A nanobody against an SgcJ/EcaC family oxidoreductase

The starting design was a 115-residue nanobody that lay with its three CDR loops and part of its framework against an SgcJ/EcaC family oxidoreductase from Bacteroidota. All structures and outcomes here were computed, with the effect of each change inferred from a predicted complex and never measured.

Target sequence: MSTHKLTLCLFLVFVSFSSFAQGGSQAIERDKTAIDSQVNRMVSDWNTHEFKNMDAYVTEDVDWVNIVGMWWKGKAEVKSSHQTGFDYFFKGVPFTRKSLDIRFLTSDVAIAHLVCHVGSLFPPDGIDRVTNRTPETDNLLTLVYVKKNGTWLLSSGQNTLIDPRATKLPTTH

Starting nanobody sequence: QVQLVESGGGLVQAGGSLRLSCAASGFSSGPLMMAWYRQAPGKEREWVAAIIVINDDTKYADSVKGRFTISRDNAKNTVYLQMNSLKPEDTAVYYCYVLSDKQYWGQGTQVTVSA

Predicted structure:
Amino acid sequence: MSTHKLTLCLFLVFVSFSSFAQGGSQAIERDKTAIDSQVNRMVSDWNTHEFKNMDAYVTEDVDWVNIVGMWWKGKAEVKSSHQTGFDYFFKGVPFTRKSLDIRFLTSDVAIAHLVCHVGSLFPPDGIDRVTNRTPETDNLLTLVYVKKNGTWLLSSGQNTLIDPRATKLPTTH
Amino acid sequence: QVQLVESGGGLVQAGGSLRLSCAASGFSSGPLMMAWYRQAPGKEREWVAAIIVINDDTKYADSVKGRFTISRDNAKNTVYLQMNSLKPEDTAVYYCYVLSDKQYWGQGTQVTVSA
């Protein structure tokens, strides 16, 4: 009854600890996967230039700060303002995810940082005239996600242009 | 209410210069892009110049490149078109355009360039 029972207790404790650690890690990975999927739905709408799917990835009270500091409040304004920008300013422009970092503030609140590559623009109307081509850019977005009724939804987004000069070491010349 | 008020049009001799202005007001936030278009009699409206607000990047139609300069006031919401070396084919109604929450158009200002 001595050595066999002790060994079994040790195995049971080890198994329980491993299962608990795996369960916590699996929950975090499911939440990260869910947020990643919602980011992909948003980027997919950017690339189709159609925002019909926005109801699936934002809250009713979502807000957005665009690259020039326009502040759009509520799903209706955020949806229509994105549609306008993508019908003209971003018409024909491809968007590619470069990186996504997700950190949790609580079990129900996350911050994501998305770096997105933005293809050339063709101001004013998306028609490529050769002389109106702009340089490609990278944008850094701050995205706040909340979990509501088991679903992760975008609650706030802010878009920022990455200035390449800010990422370089100064020269000595 | 959003308003675009154009000014600076008029009659000028070929080789002369004009400066157009467009004061934009009534926006809850700044524009994303501002531009000038023009429409000559019997022709379709055509794009002339654009400025992207975030970085003041400017673009020009081939027909005006090197002669026209678009700029804006850093205090915001006013866009300019400096028109140099004017030609009779530049004769048109010039329209201010602002892209913000939607498209906005000015009433137009007449530019007439005589030979």

Residues were numbered sequentially along each chain, without an antibody scheme. The binder's Leu32, Met33, Ile52 and Leu99 gathered around target Phe89, on a helix, while its Val53 and Ile54 rested against target Val68. Framework residues Tyr37 and Trp47, with Lys59 of CDR2, met the target loop stretching from Pro123 to Thr134. Each step altered the binder and was compared with the working design, the best one so far.

The first step replaced Ser29 with Thr, Asp57 with Phe, Ser100 with Phe and Asp101 with Gly, and predicted affinity fell sharply. Ser29 had rested on target Met70 and the backbone of Asp101 had hydrogen-bonded to target Thr84, while the other two were peripheral. No reliable pose emerged, so no single replacement could be blamed.

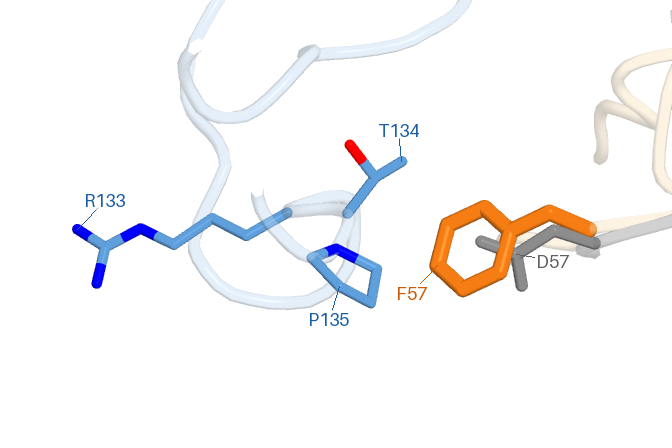
Asp57 to Phe with target Arg133, Thr134 and Pro135, showing the old side chain in gray, the new one in orange and the target in blue. These views use one predicted model apiece and draw its polar contacts as dashes; the text goes by what most predictions agree on, which may be fewer bonds.

Lys59 to Asp was predicted to be severely damaging. The lysine had lain along target Pro123, Asn132 and Thr134 and hydrogen-bonded to the backbone of Arg133. Aspartate is short and cannot donate such a bond, which may explain why the complex no longer had a credible pose.

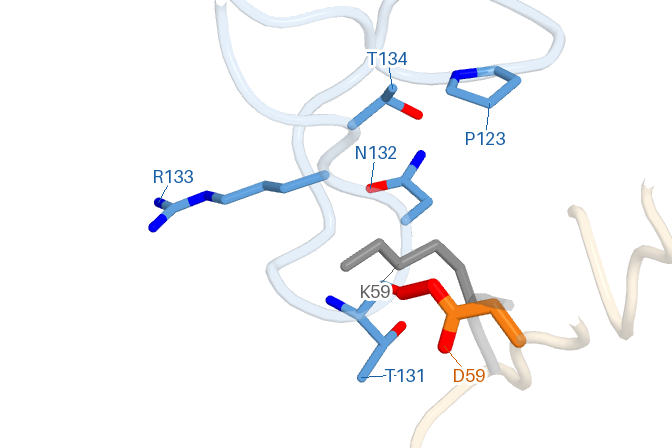
Lys59 to Asp with target Pro123 and Thr131 through Thr134.

With Met33 to Ser in CDR1, predicted affinity rose, and this became the working design. Methionine had touched target Phe89, Pro123 and Pro124. Serine gave up Pro123 but hydrogen-bonded to the backbone of Pro124. Binder Ala35 and Ala50 now reached these prolines, and Tyr37 bonded to target Asp125, although Lys59 left Pro123. The smaller side chain probably let the target loop settle closer.

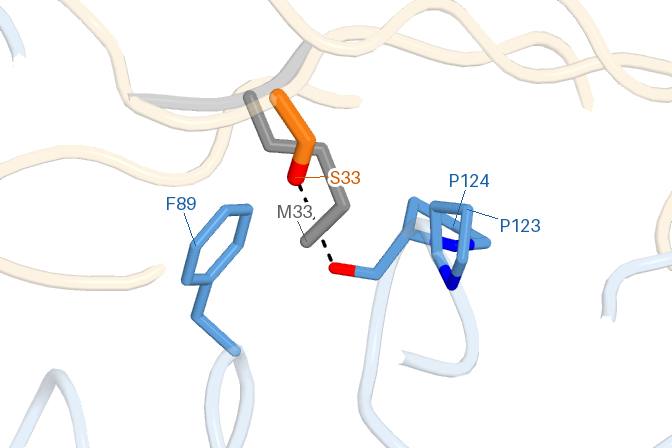
Met33 to Ser with target Phe89, Pro123 and Pro124.

Pro31 to Arg with Ile52 to Met brought a steep fall in predicted affinity. Pro31 had only grazed target Val68, whereas Ile52 had packed against Phe89 and Pro123. Both new side chains were longer and more flexible, but without a dependable pose their effects stayed unclear.

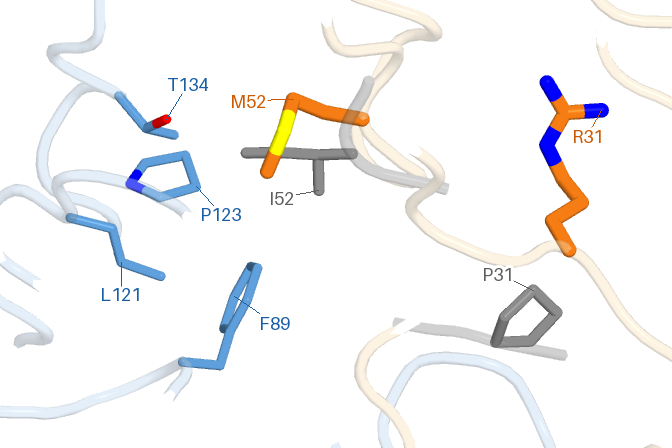
Ile52 to Met and Pro31 to Arg with target Phe89, Leu121, Pro123 and Thr134.

Lys59 to Ile was also predicted to be highly damaging, and left the binding mode unresolved. Isoleucine offered hydrocarbon for packing but no side-chain donor for the backbone of target Arg133. Taken with the aspartate result, this suggested that the site needed lysine's reach and amino group.

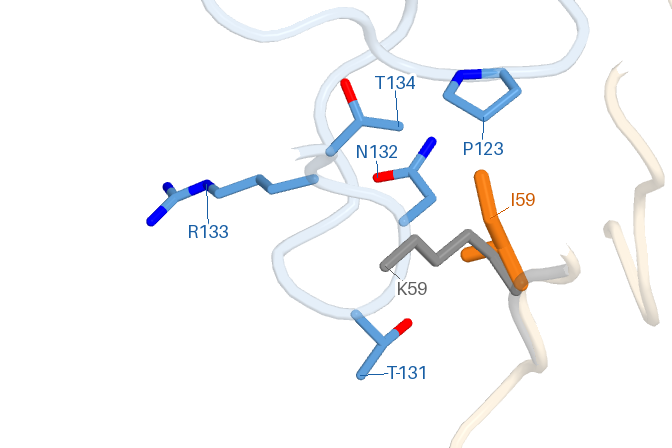
Lys59 to Ile with target Pro123 and Thr131 through Thr134.

After Gly30 to Ser and Pro31 to Ile, predicted affinity fell a long way. Ser30 packed on target Met70, which glycine had only brushed, and Ile31 stayed marginal. Elsewhere, binder Ile54 lost its contact with target Leu161 and Gln103 its hydrogen bond to target Tyr88, perhaps because a reshaped CDR1 shifted the whole binder.

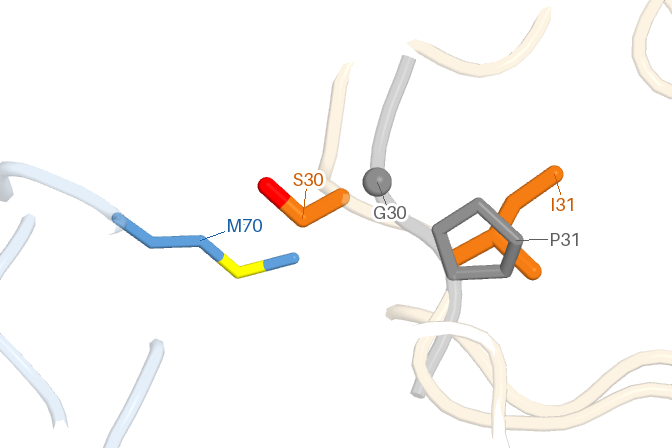
Gly30 to Ser and Pro31 to Ile with target Met70.

The next step combined Pro31 to Lys, Leu32 to Val, Ile52 to Val and Val53 to Phe, and was predicted to be very damaging. Leu32 had bridged target Val68 and Phe89, and Val53 had also leaned on Val68. Shortening one while enlarging the other may have spoiled that hydrophobic fit, though there was no trustworthy pose to confirm it.

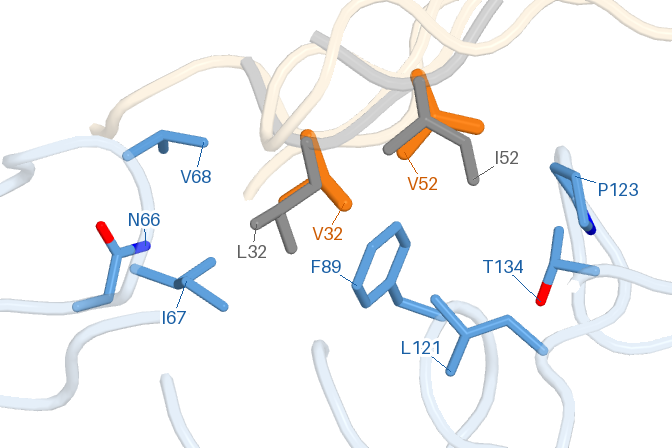
Leu32 to Val and Ile52 to Val with target residues including Val68, Phe89 and Pro123.

Val53 to Gly with Ser100 to Glu made predicted affinity fall heavily. Glycine removed the side chain that had met target Val68, and glutamate put a charge near target Met70 and Thr84. Either could have contributed to the loss of a defined pose.

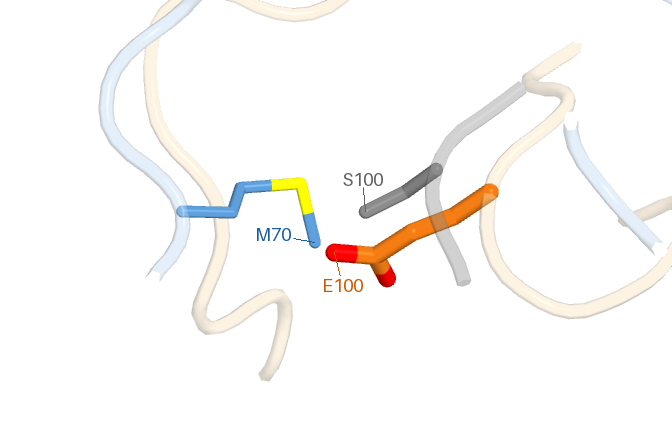
Ser100 to Glu with target Met70.

Gly30 to Asn with Leu99 to Phe was predicted to be advantageous, and both were carried forward. Asn30 remained at the fringe. In CDR3, Phe99 kept leucine's contacts with target Tyr88 and Phe89 and extended along the helix to Thr84 and Gly85, while binder Ile52 left Phe89 and Asp101 lost its bond to Thr84. A broad ring suits the exposed surface over a helical glycine, making Phe99 the likelier contributor, although it was not tested alone.

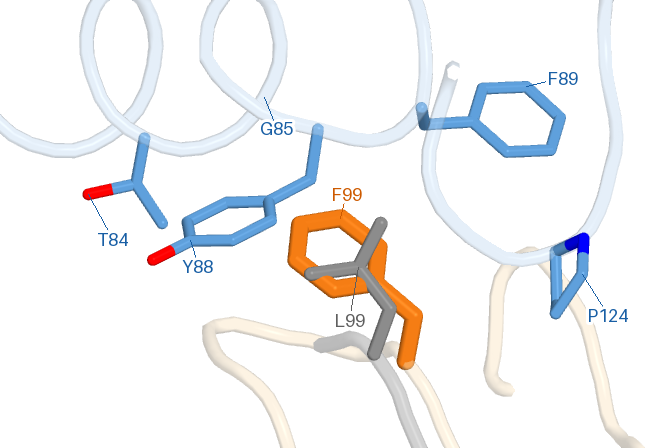
Leu99 to Phe with target Thr84, Gly85, Tyr88, Phe89 and Pro124.

Ser29 to Tyr with Pro31 to Phe was predicted to be tolerated, with about the same affinity. Tyr29 kept the contact with target Met70, reached Trp72 and hydrogen-bonded to Glu77. Phe31 hardly engaged, but binder Asn30 now packed on target Val68 and bonded to its backbone. These added contacts did not explain the flat result, and the working design stayed as it was.

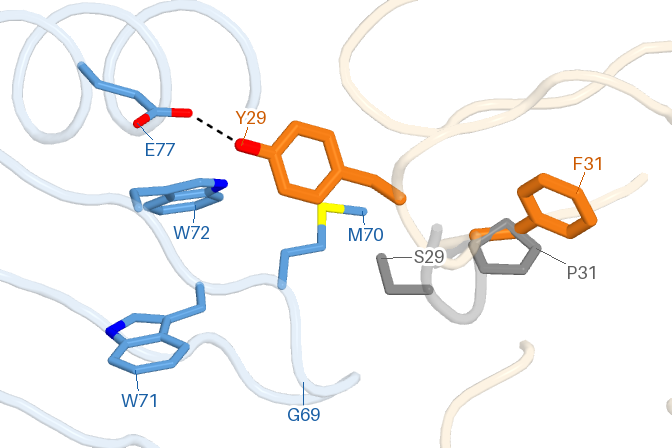
Ser29 to Tyr and Pro31 to Phe with target Met70, Trp72, Glu77 and nearby residues.

Predicted affinity fell drastically with Ser29 to Gln, Ser33 to Lys, Lys59 to Thr and Ser100 to Gly. No convincing pose remained. The set put a long side chain back beside target Pro124 and removed the lysine that bonded to the backbone of target Arg133, both plausible causes given the earlier steps.

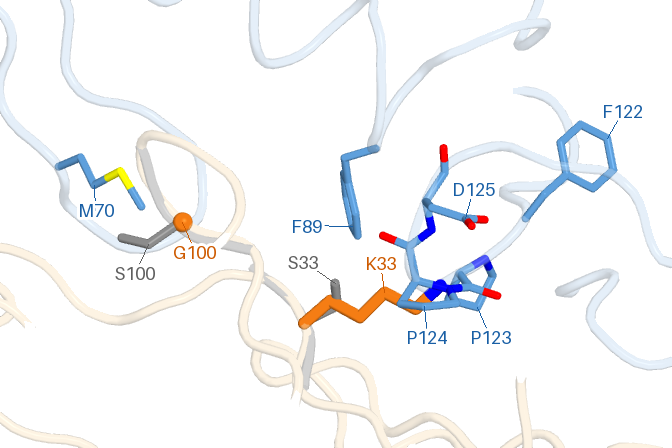
Ser33 to Lys and Ser100 to Gly with target Met70, Phe89 and Phe122 through Asp125.

Leu32 to Ile, Ile52 to Val, Asp57 to Leu and Asp101 to Phe were together predicted to be strongly damaging. The set changed the branching of the side chain between target Val68 and Phe89 and made two peripheral acids hydrophobic. The binder could not be placed with confidence, and the cause remained open.

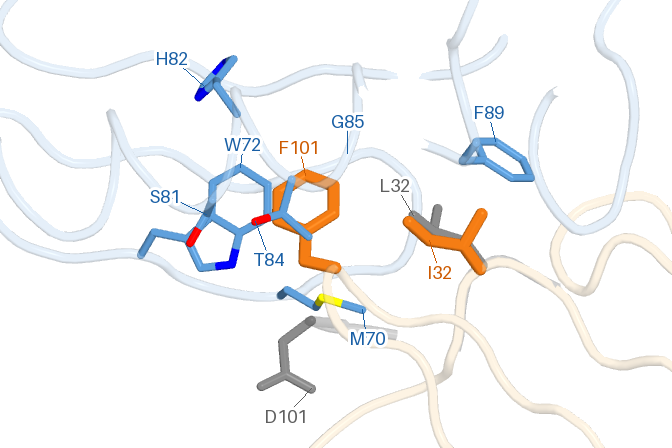
Asp101 to Phe and Leu32 to Ile with target residues including Met70, Trp72, Thr84 and Phe89.

Ser100 to Leu left predicted affinity essentially unchanged and was not kept. Leucine packed against target Met70, which serine had scarcely reached. Extra hydrophobic contact at this edge apparently added little.

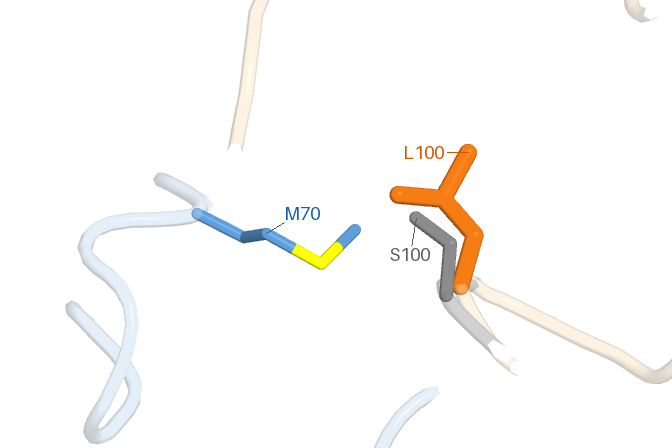
Ser100 to Leu with target Met70.

For Pro31 to Glu, Ile54 to Val, Asp57 to Thr and Gln103 to Met, predicted affinity fell markedly. Met103 still lay on target Tyr88 but lacked glutamine's hydrogen bond, and the other three made no consistent contact. Binder Ser29 also left target Met70, and the backbone of Tyr60 lost its bond to target Thr131, suggesting a general loosening.

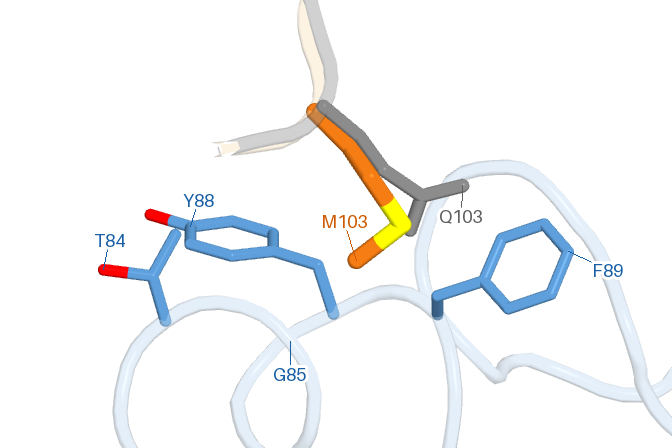
Gln103 to Met with target Thr84, Gly85, Tyr88 and Phe89.

A step with Leu32 to Phe, Ser33 to Asn, Asn55 to Gly and Asp101 to Leu was predicted to be badly damaging. It enlarged both CDR1 side chains that met target Phe89, so crowding was a possible cause, but the pose was too uncertain to tell.

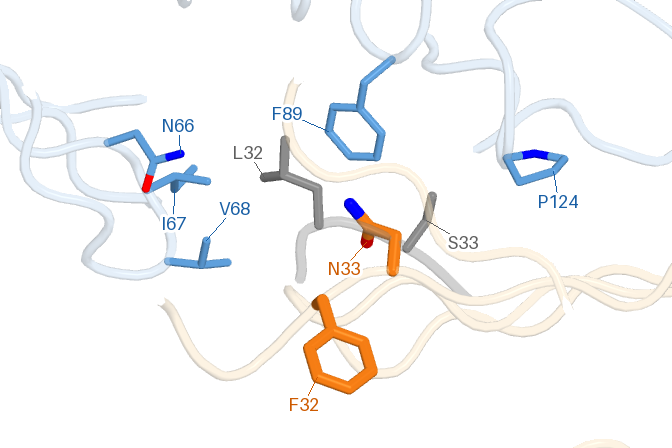
Leu32 to Phe and Ser33 to Asn with target residues including Val68, Phe89 and Pro124.

Ser29 to Tyr and Pro31 to Phe returned with Ile52 to Val and Ile54 to Val. Predicted affinity rose, and all four entered the working design. Tyr29 and Asn30 made the same contacts as in the earlier pairing. Val52 stayed on target Pro123, Val54 added target Ile67 to Val68 and Leu161, and binder Asn55 now packed on Leu161. Since the CDR1 pair alone had been neutral, the valines jointly made the difference, perhaps by letting CDR2 sit closer. Each had also appeared in sets predicted to be damaging, so context mattered.

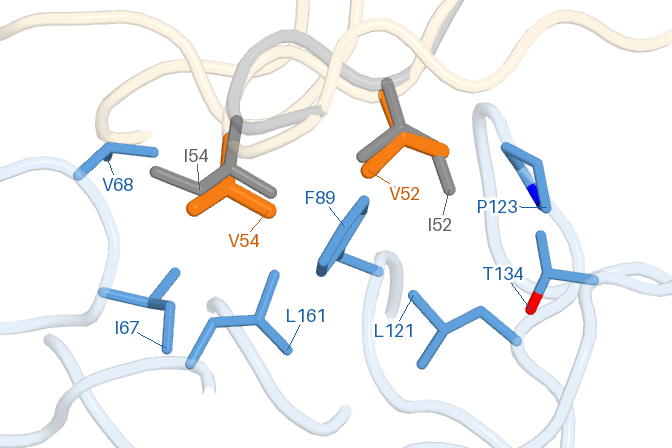
Ile54 to Val and Ile52 to Val with target residues including Ile67, Val68, Pro123 and Leu161.

Asp57 to Glu with Phe99 to Leu sent predicted affinity falling steeply, with no reliable pose. Asp57 had only skirted target Thr134 and Pro135, whereas Phe99 had covered the target helix from Thr84 to Phe89. Losing the ring was a plausible cause, but leucine had served in earlier designs, so the glutamate could not be excluded.

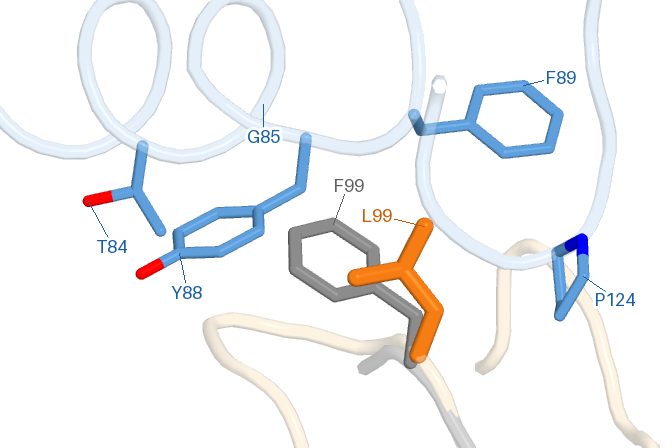
Phe99 to Leu with target Thr84, Gly85, Tyr88, Phe89 and Pro124.

The best design overall carried Tyr29, Asn30, Phe31, Ser33, Val52, Val54 and Phe99. Its predicted affinity was far above that of the start, and its interface was modelled with confidence.

Final nanobody sequence: QVQLVESGGGLVQAGGSLRLSCAASGFSYNFLSMAWYRQAPGKEREWVAAIVVVNDDTKYADSVKGRFTISRDNAKNTVYLQMNSLKPEDTAVYYCYVFSDKQYWGQGTQVTVSA

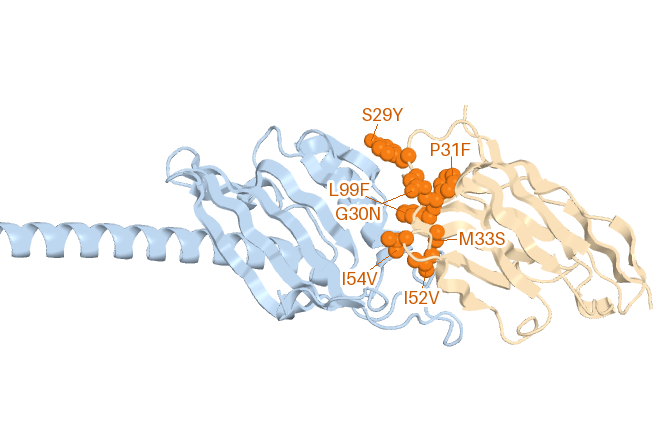
The final complex, with the target in pale blue, the binder in pale orange and side chains that differ from the start as orange spheres.

The predictions favored a small hydrogen-bonding residue at binder position 33, leaving room for target Pro123 and Pro124 to lie against the binder's Ala35, Tyr37, Trp47 and Ala50, and a lysine at 59 to reach the backbone of target Arg133. These positions had the most direct evidence. In combination, they also favored an aromatic ring at 99 against the target helix and compact valines at 52 and 54, with Leu32 retained between target Val68 and Phe89. Tyr29 and Asn30 supplied polar contacts to target Glu77 and the Val68 backbone, without a demonstrated gain of their own, and leucine at 100 added nothing evident. The predictions argued most clearly against replacing Lys59 and, more tentatively, against adding bulk at 33 or disturbing Leu32 and Val53.